# Sequence changes in a minibinder against the penicillinase repressor

The target is the penicillinase repressor of Eubacteriales, a DNA-binding protein that keeps β-lactamase genes switched off. The binder is a 73-residue minibinder with three helices. All structures and effects reported here were calculated, not tested at the bench.

Target sequence: MSISKIPQSELNVVKVIWKNNKPISSKEVISESQEKFGWKRTTTLTLLSKLVQKEFLSAKKIKLYTYYTALISKKTYLEFETKYFFTNIHENSLKSLITALHENNEITNEDLEELEQWIRNKEE

The site lies mostly on target helices, with E106 and I107 in a loop. One part combines the lysines K15, K19, K74 and K75 with the hydrophobic residues W18, Y77 and L78. Another runs through F86, L94, L97 and L101. A third combines the acids D111 and E114 with L115, W118 and K122.

Starting binder sequence: GLSAAEIVRRLLRDLIRIIREAGGGKPDREALESLADQLDDVIETAEFDDENEEALRYAAMILFIVKKILESQ

This was the first parent sequence. Each round was compared with the parent sequence of the moment, which was replaced only when a round improved on it.

## 1. E44D/A46G/I69H

Round 1 swapped E44 at the end of helix 2, A46 in the following loop and I69 in helix 3. The combination is computed to be unfavorable, and the parent sequence stayed. E44 had bonded to target K74 through its backbone; D44 instead formed a salt bridge with K75. G46 kept its backbone bond to K74, and H69 still packed on W118. Contacts from E47 to K19 and from L56 and A60 to L78 disappeared, but nothing shows which swap was responsible.

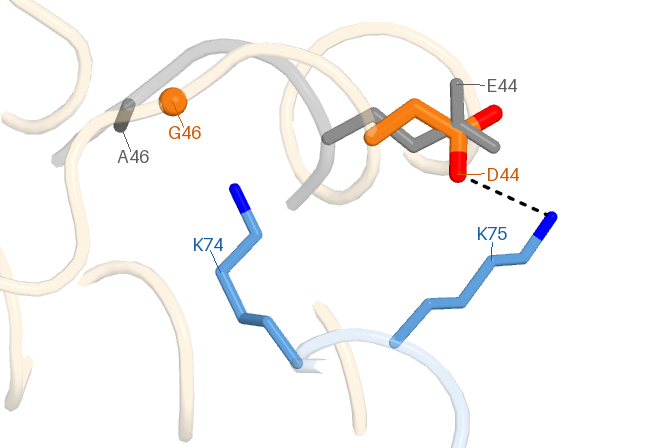
Close-up of E44D and A46G near target residues K74 and K75, with the old side chains gray, the new ones orange and the target blue. Here and below, any dashes link polar atoms that lie close in one sampled model; some don't hold up in repeat predictions, and the text doesn't count them.

## 2. L12I/E54D/I69E

Round 2, with swaps in helix 1 (L12) and helix 3 (E54, I69), is computed to be neutral, so the parent sequence was retained. I12 touched the same target residues as L12, L101 and I107. E54 had made only marginal contact with N104, and D54 made none that lasted. E69 still packed on W118 and added a salt bridge with K122, a sensible pairing of opposite charges that brought no predicted net gain in this company.

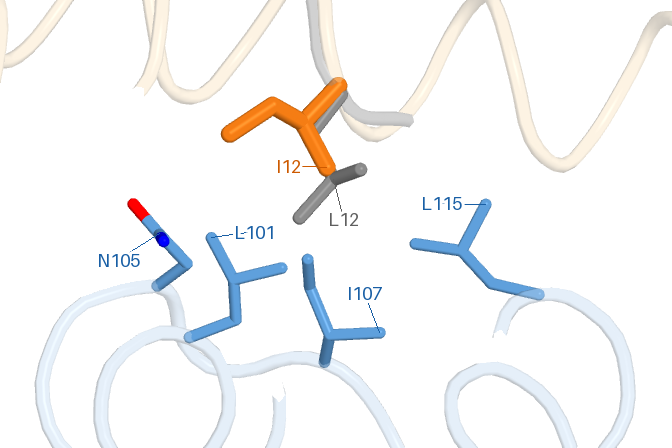
Close-up of L12I with target residues L101, N105, I107 and L115.

## 3. F48D/E54T/R57K

Round 3 changed F48, in the loop before helix 3, along with E54 and R57 in helix 3. It is predicted to bind much more weakly, with no reliable placement of the binder on the target, and was dropped. F48 had been buried against target K15, W18, K74 and L78, while R57 had paired with E81. A likely reason is that a small, charged aspartate cannot replace the aromatic surface F48 offered to W18 and L78, though the three swaps were not separated.

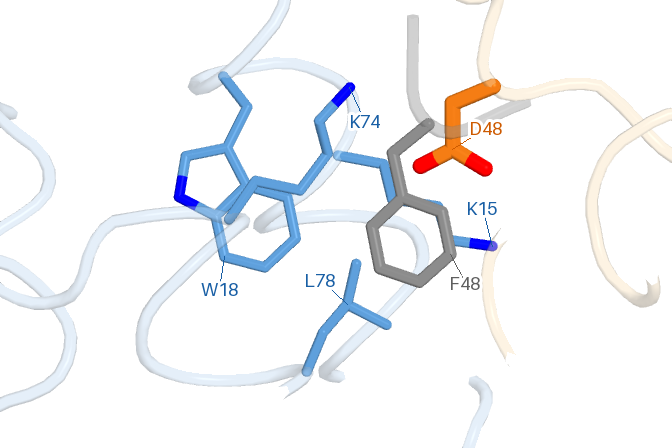
Close-up of F48D with target residues K15, W18, K74 and L78.

## 4. I43K/F64L/S72D

Swaps at I43 in helix 2 and at F64 and S72 in helix 3 made up round 4. The set is computed to be strongly unfavorable, again without a dependable binding pose, and the parent sequence stood. I43 had packed on K75 and bonded to K74 through its backbone; F64 had packed on T82 and F86. K43 would bring a positive charge towards those two lysines, so repulsion probably contributed. The part played by F64L or S72D is unknown.

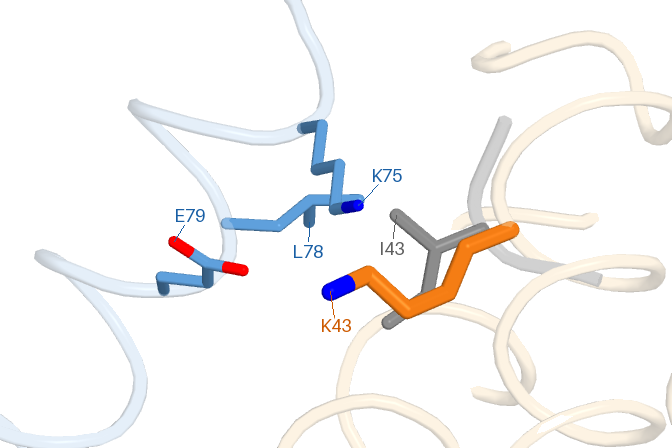
Close-up of I43K with target residues K75, L78 and E79.

## 5. R20W

Round 5 made one swap, at R20 in helix 1. It is predicted to bind more weakly and was not kept. R20 had formed salt bridges with the target acids D111 and E114, whereas W20 found no lasting partner. Tryptophan carries no charge to offer these acids, which probably explains the loss. The neighboring contact between I19 and W118 also went.

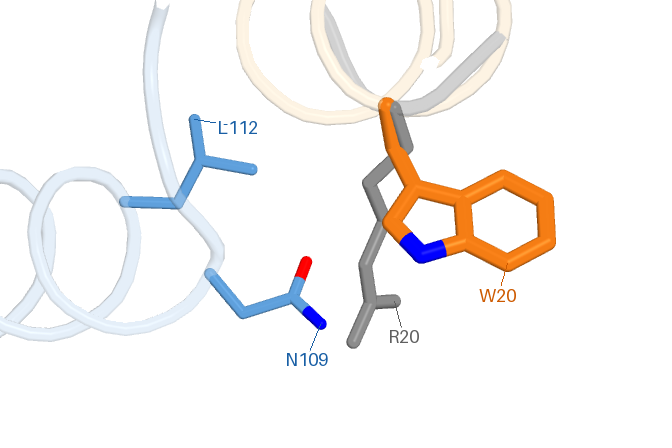
Close-up of R20W with target residues N109 and L112, the old binder laid onto the new pose.

## 6. I16F/I43A/S72Y

Round 6 changed I16 in helix 1, I43 in helix 2 and S72 near the end of helix 3. The result is computed to be unfavorable, leaving the parent sequence in place. I16 had packed on I107 and D111; F16 reached D111, L112 and L115. A43 kept the backbone bond to K74 but lost the packing on K75. Y72 gained contact with W118 and K122. The binder shifted on the target, and R20 lost its salt bridge with E114. The bulk of F16 may have forced that shift, but this was not isolated.

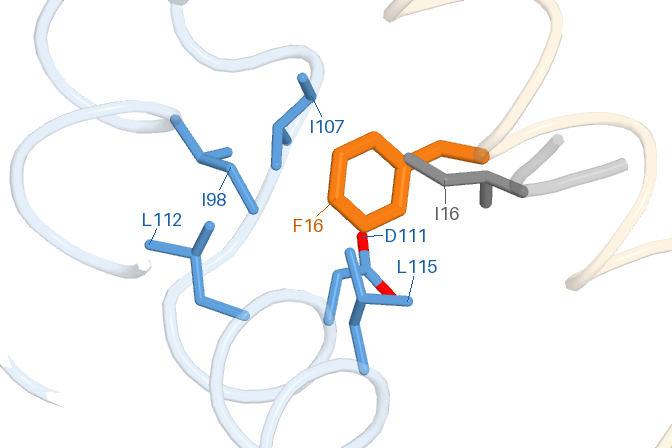
Close-up of I16F with target residues I98, I107, D111, L112 and L115.

## 7. R9Q/R20Q/E47I

Two helix 1 arginines, R9 and R20, and the loop residue E47 were swapped in round 7. The effect is computed to be negligible, and the parent sequence was unchanged. R9 had bonded to the backbone of target N104, a contact Q9 did not keep. Q20 gave up the salt bridges but held a hydrogen bond to D111, and I47 only grazed K19. Retaining a polar partner for D111 may have softened the loss of charge at position 20.

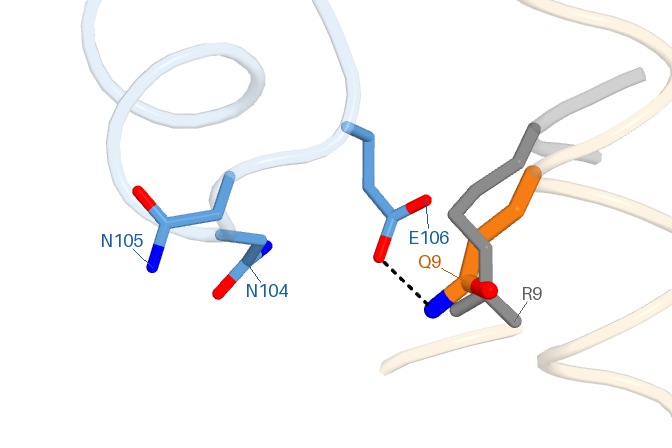
Close-up of R9Q with target residues N104, N105 and E106.

## 8. E44L

Round 8 returned to E44, at the end of helix 2, with a single swap. No meaningful change is predicted, and the parent sequence remained. The backbone bond to K74 gave way to packing of L44 on K75. Leucine can rest against the long carbon chain of a lysine, which may be why losing the acid cost so little.

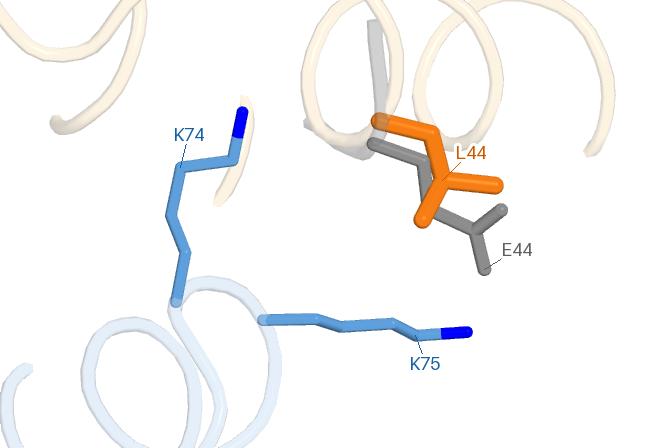
Close-up of E44L with target residues K74 and K75.

## 9. I16V

Round 9 made a single swap at I16, in the middle of helix 1. It is computed to be favorable, and I16V entered the parent sequence. The side chain exchanged its contact with I107 for one with L115 and stayed against D111. Nearby, L12 gained contact with E106, while F64 and K68 gained contact with L94. Valine is slightly smaller than isoleucine and still hydrophobic, which may let the helix settle better here.

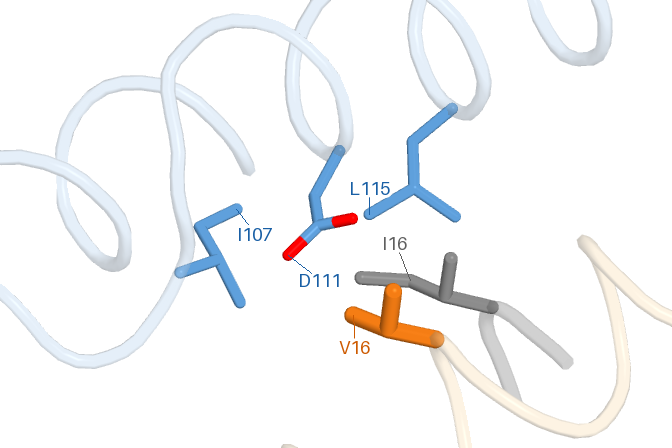
Close-up of I16V with target residues I107, D111 and L115.

## 10. I19N/Y58T/F64V

Round 10 replaced I19 in helix 1 and Y58 and F64 in helix 3. It is predicted to bind more weakly, so the parent sequence was kept. F64 had lain across T82, K83, F86, L94 and L97, of which V64 kept only T82. Y58 lost its packing on L101 and N104, and N19 touched nothing steadily. The binder also shifted. Less hydrophobic surface at all three positions is a plausible shared cause.

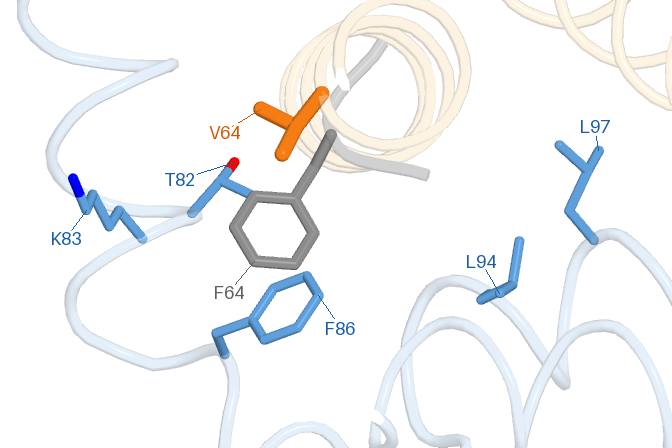
Close-up of F64V with target residues T82, K83, F86, L94 and L97.

## 11. K26E/F48W/E54R

Round 11 combined swaps at K26, in the loop after helix 1, F48, in the loop before helix 3, and E54 in helix 3. Together they are computed to be favorable, and all three were carried forward. K26 had no steady contact, whereas E26 formed a salt bridge with K122. W48 kept every target contact of F48 and added L11 and Y77. R54, like E54, sat at the edge of N104. The new charge pair and the larger aromatic surface both make chemical sense, but their shares cannot be divided.

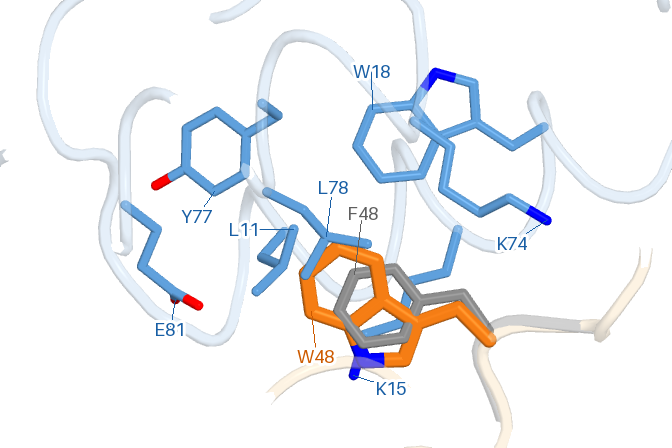
Close-up of F48W with target residues L11, K15, W18, K74, Y77, L78 and E81.

## 12. L15A/E47R/I62V

Round 12 trimmed L15 in helix 1 and I62 in helix 3 and reversed the charge at E47 in the loop. The outcome is computed to be unfavorable, and the parent sequence held. L15 and I62 had made only slight contact with L115 and L101, and their replacements made none. E47 had packed on K19; R47 merely brushed K19 and K74. Placing a positive charge beside two lysines probably did not help.

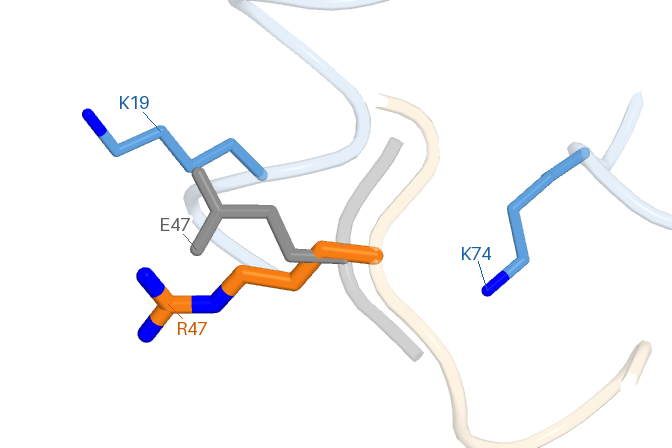
Close-up of E47R with target residues K19 and K74.

## 13. L12M/E26I/L56Y

Round 13 altered L12 in helix 1, E26 in the first loop and L56 in helix 3. It is predicted to bind much more weakly and was rejected. M12 kept I107 but lost E106, I26 lost the salt bridge with K122, and Y56 only skimmed L78, where L56 had packed. Losing the charge pair and the leucine contact together could account for the drop, but the round does not rank them.

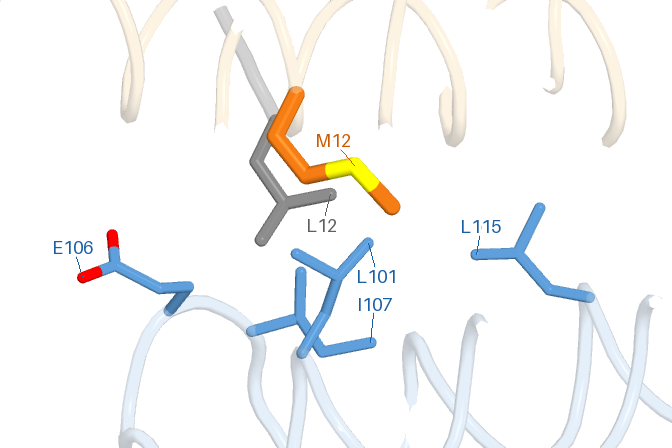
Close-up of L12M with target residues L101, E106, I107 and L115.

## 14. R9V/V16A/E47A

Swaps at R9 and V16 in helix 1 and at E47 in the loop formed round 14. They are computed to be unfavorable, and the parent sequence was not replaced. A16 kept D111 but lost L115, and A47 lost the packing on K19. V9 gained contact with E106, and R13 formed a salt bridge with that same acid. These gains did not compensate, perhaps because alanine leaves too little hydrophobic surface at position 16.

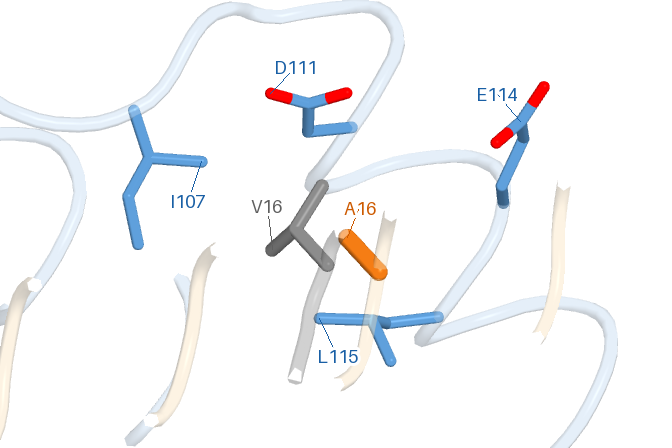
Close-up of V16A with target residues I107, D111, E114 and L115.

## 15. E26Y/I65Y/S72I

Round 15 changed E26 in the first loop and I65 and S72 in helix 3. The design is predicted to bind more weakly, and the parent sequence stayed. Y26 lost the salt bridge with K122 and barely met that lysine. I65 had packed on L97 and I98; Y65 turned to F86 and L94. I72 made only marginal contact, as S72 had. The missing charge pair is a reasonable suspect, though not a proven one.

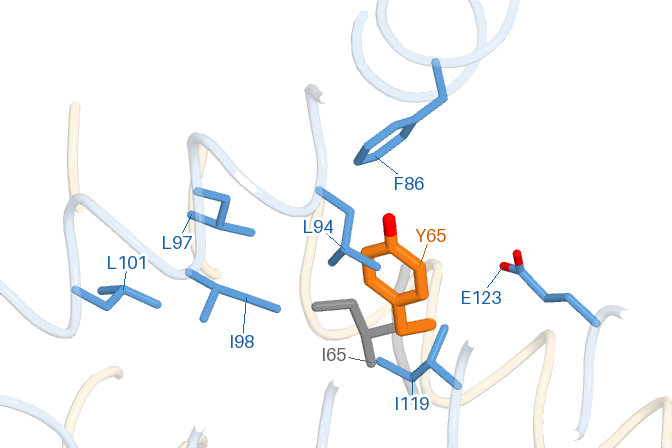
Close-up of I65Y with target residues F86, L94, L97, I98, L101, I119 and E123.

## 16. A46V/Y58L/M61Q

Round 16 swapped A46 in the loop before helix 3 and Y58 and M61 within that helix. The trio is computed to be favorable, and all three swaps joined the parent sequence. V46 kept the backbone bond to K74. Y58 had touched L101, N104 and E106, with a hydrogen bond to N104; L58 kept only E106. Q61 held L97 but lost L101. With fewer contacts than before, the interface does not explain the gain.

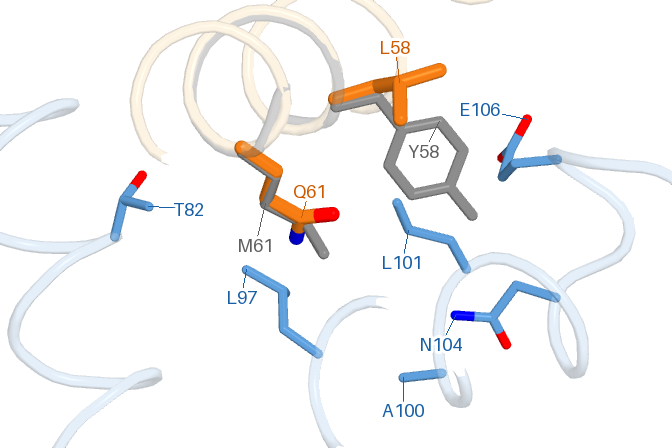
Close-up of Y58L and M61Q with target residues T82, L97, A100, L101, N104 and E106.

## 17. R9K/R13H/L56F

Round 17 changed R9 and R13 in helix 1 and L56 in helix 3. It is computed to be unfavorable and was set aside. K9 gained a salt bridge with E106, H13 remained without a steady partner, and F56 added K74 to the existing contact with L78. On contacts alone this looks like an improvement, so the predicted loss remains unexplained.

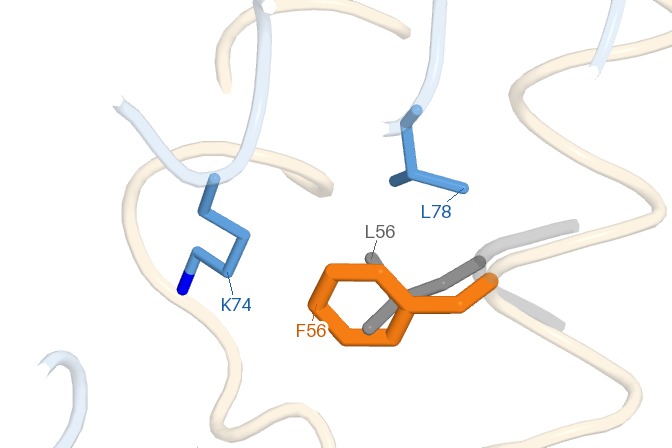
Close-up of L56F with target residues K74 and L78.

## 18. V16I/I43L/W48F

Round 18 exchanged hydrophobic residues for close relatives at V16 in helix 1, I43 in helix 2 and W48 in the loop. The design is predicted to bind about as well as the parent sequence, which was retained. I16 added E114 to its contacts with D111 and L115. L43 kept K75 and gained L78, but lost the backbone bond to K74. F48 gave up only Y77. Similar size and hydrophobicity probably kept the balance even.

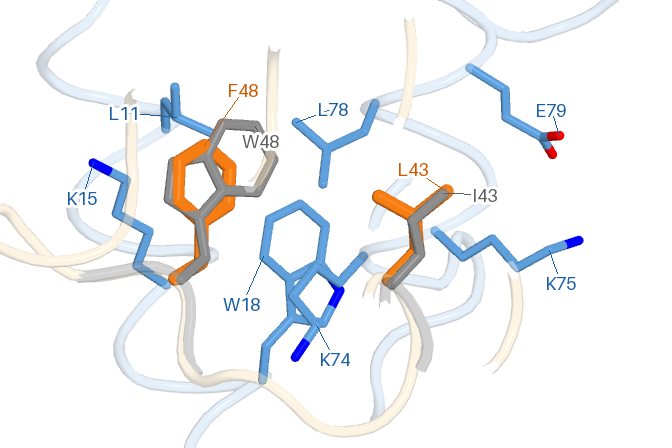
Close-up of W48F and I43L with target residues L11, K15, W18, K74, K75, L78 and E79.

## 19. R13L/R57W/L58N

Round 19 swapped R13 in helix 1 and R57 and L58 in helix 3. It is predicted to bind more weakly, and the parent sequence was kept. R57 had formed a salt bridge with E81; W57 packed on E81, T82 and F85 instead. N58 gained a hydrogen bond to E106, while R54 lost its salt bridge with that residue. Fewer opposite-charge pairs may outweigh the added packing.

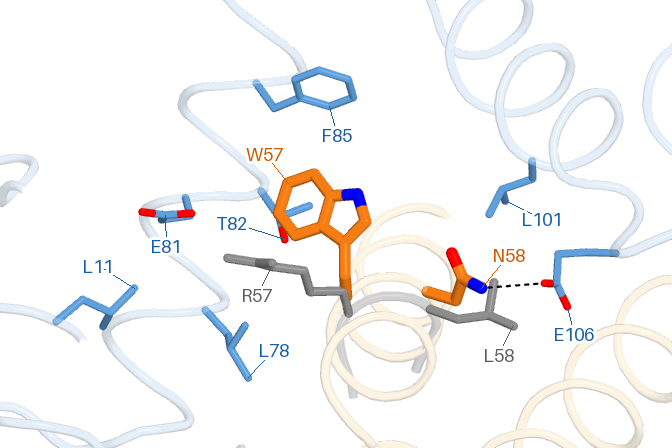
Close-up of R57W and L58N with target residues L11, L78, E81, T82, F85, L101 and E106.

## Final design and what the target favors

The best design was the parent sequence set in round 16. It carries I16V, K26E, A46V, F48W, E54R, Y58L and M61Q, and is predicted to bind far more tightly than the starting binder.

Final binder sequence: GLSAAEIVRRLLRDLVRIIREAGGGEPDREALESLADQLDDVIETVEWDDENERALRLAAQILFIVKKILESQ

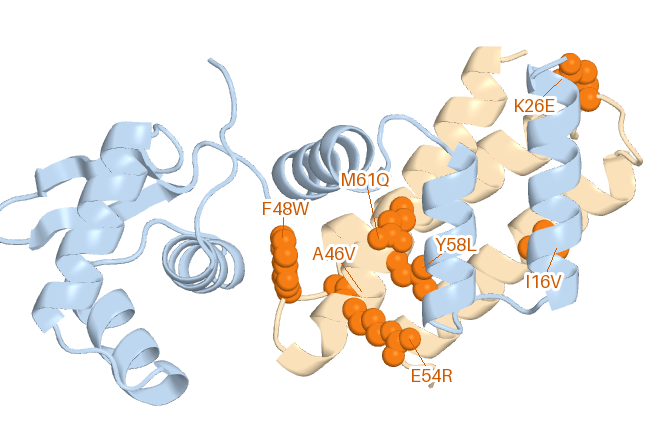
The whole final complex, with the target pale blue, the binder pale orange and the side chains that differ from the start shown as orange spheres.

The predictions favor a large aromatic at binder position 48, set among target W18, L78 and the nearby lysines. Tryptophan came in with a favorable set, phenylalanine was tolerated, and aspartate appeared in a failed one. Position 16, facing D111 and L115, suits a mid-sized hydrophobic residue. Valine beat isoleucine when tested alone, although isoleucine was later tolerated in a neutral set; phenylalanine and alanine appeared only in unfavorable ones.

Charge should complement the target. Arginine at 20 suits D111 and E114: tryptophan alone was unfavorable, while glutamine passed in a neutral set. Glutamate at 26 pairs with K122, and both sets that removed it were unfavorable. Arginine at 57 pairs with E81, and in the final model R54 does the same with E106.

Position 43, beside K74 and K75, accepts isoleucine or leucine; the sets with alanine or lysine fared worse. Leucine at 56 and phenylalanine at 64 also look worth keeping, though their replacements were never tested alone. Position 44 is more forgiving, since leucine there was neutral by itself.

The main things to avoid are added positive charge near the lysines, loss of the aromatic at 48, and the assumption that more contacts mean tighter predicted binding. Rounds 16 and 17 both went against that assumption.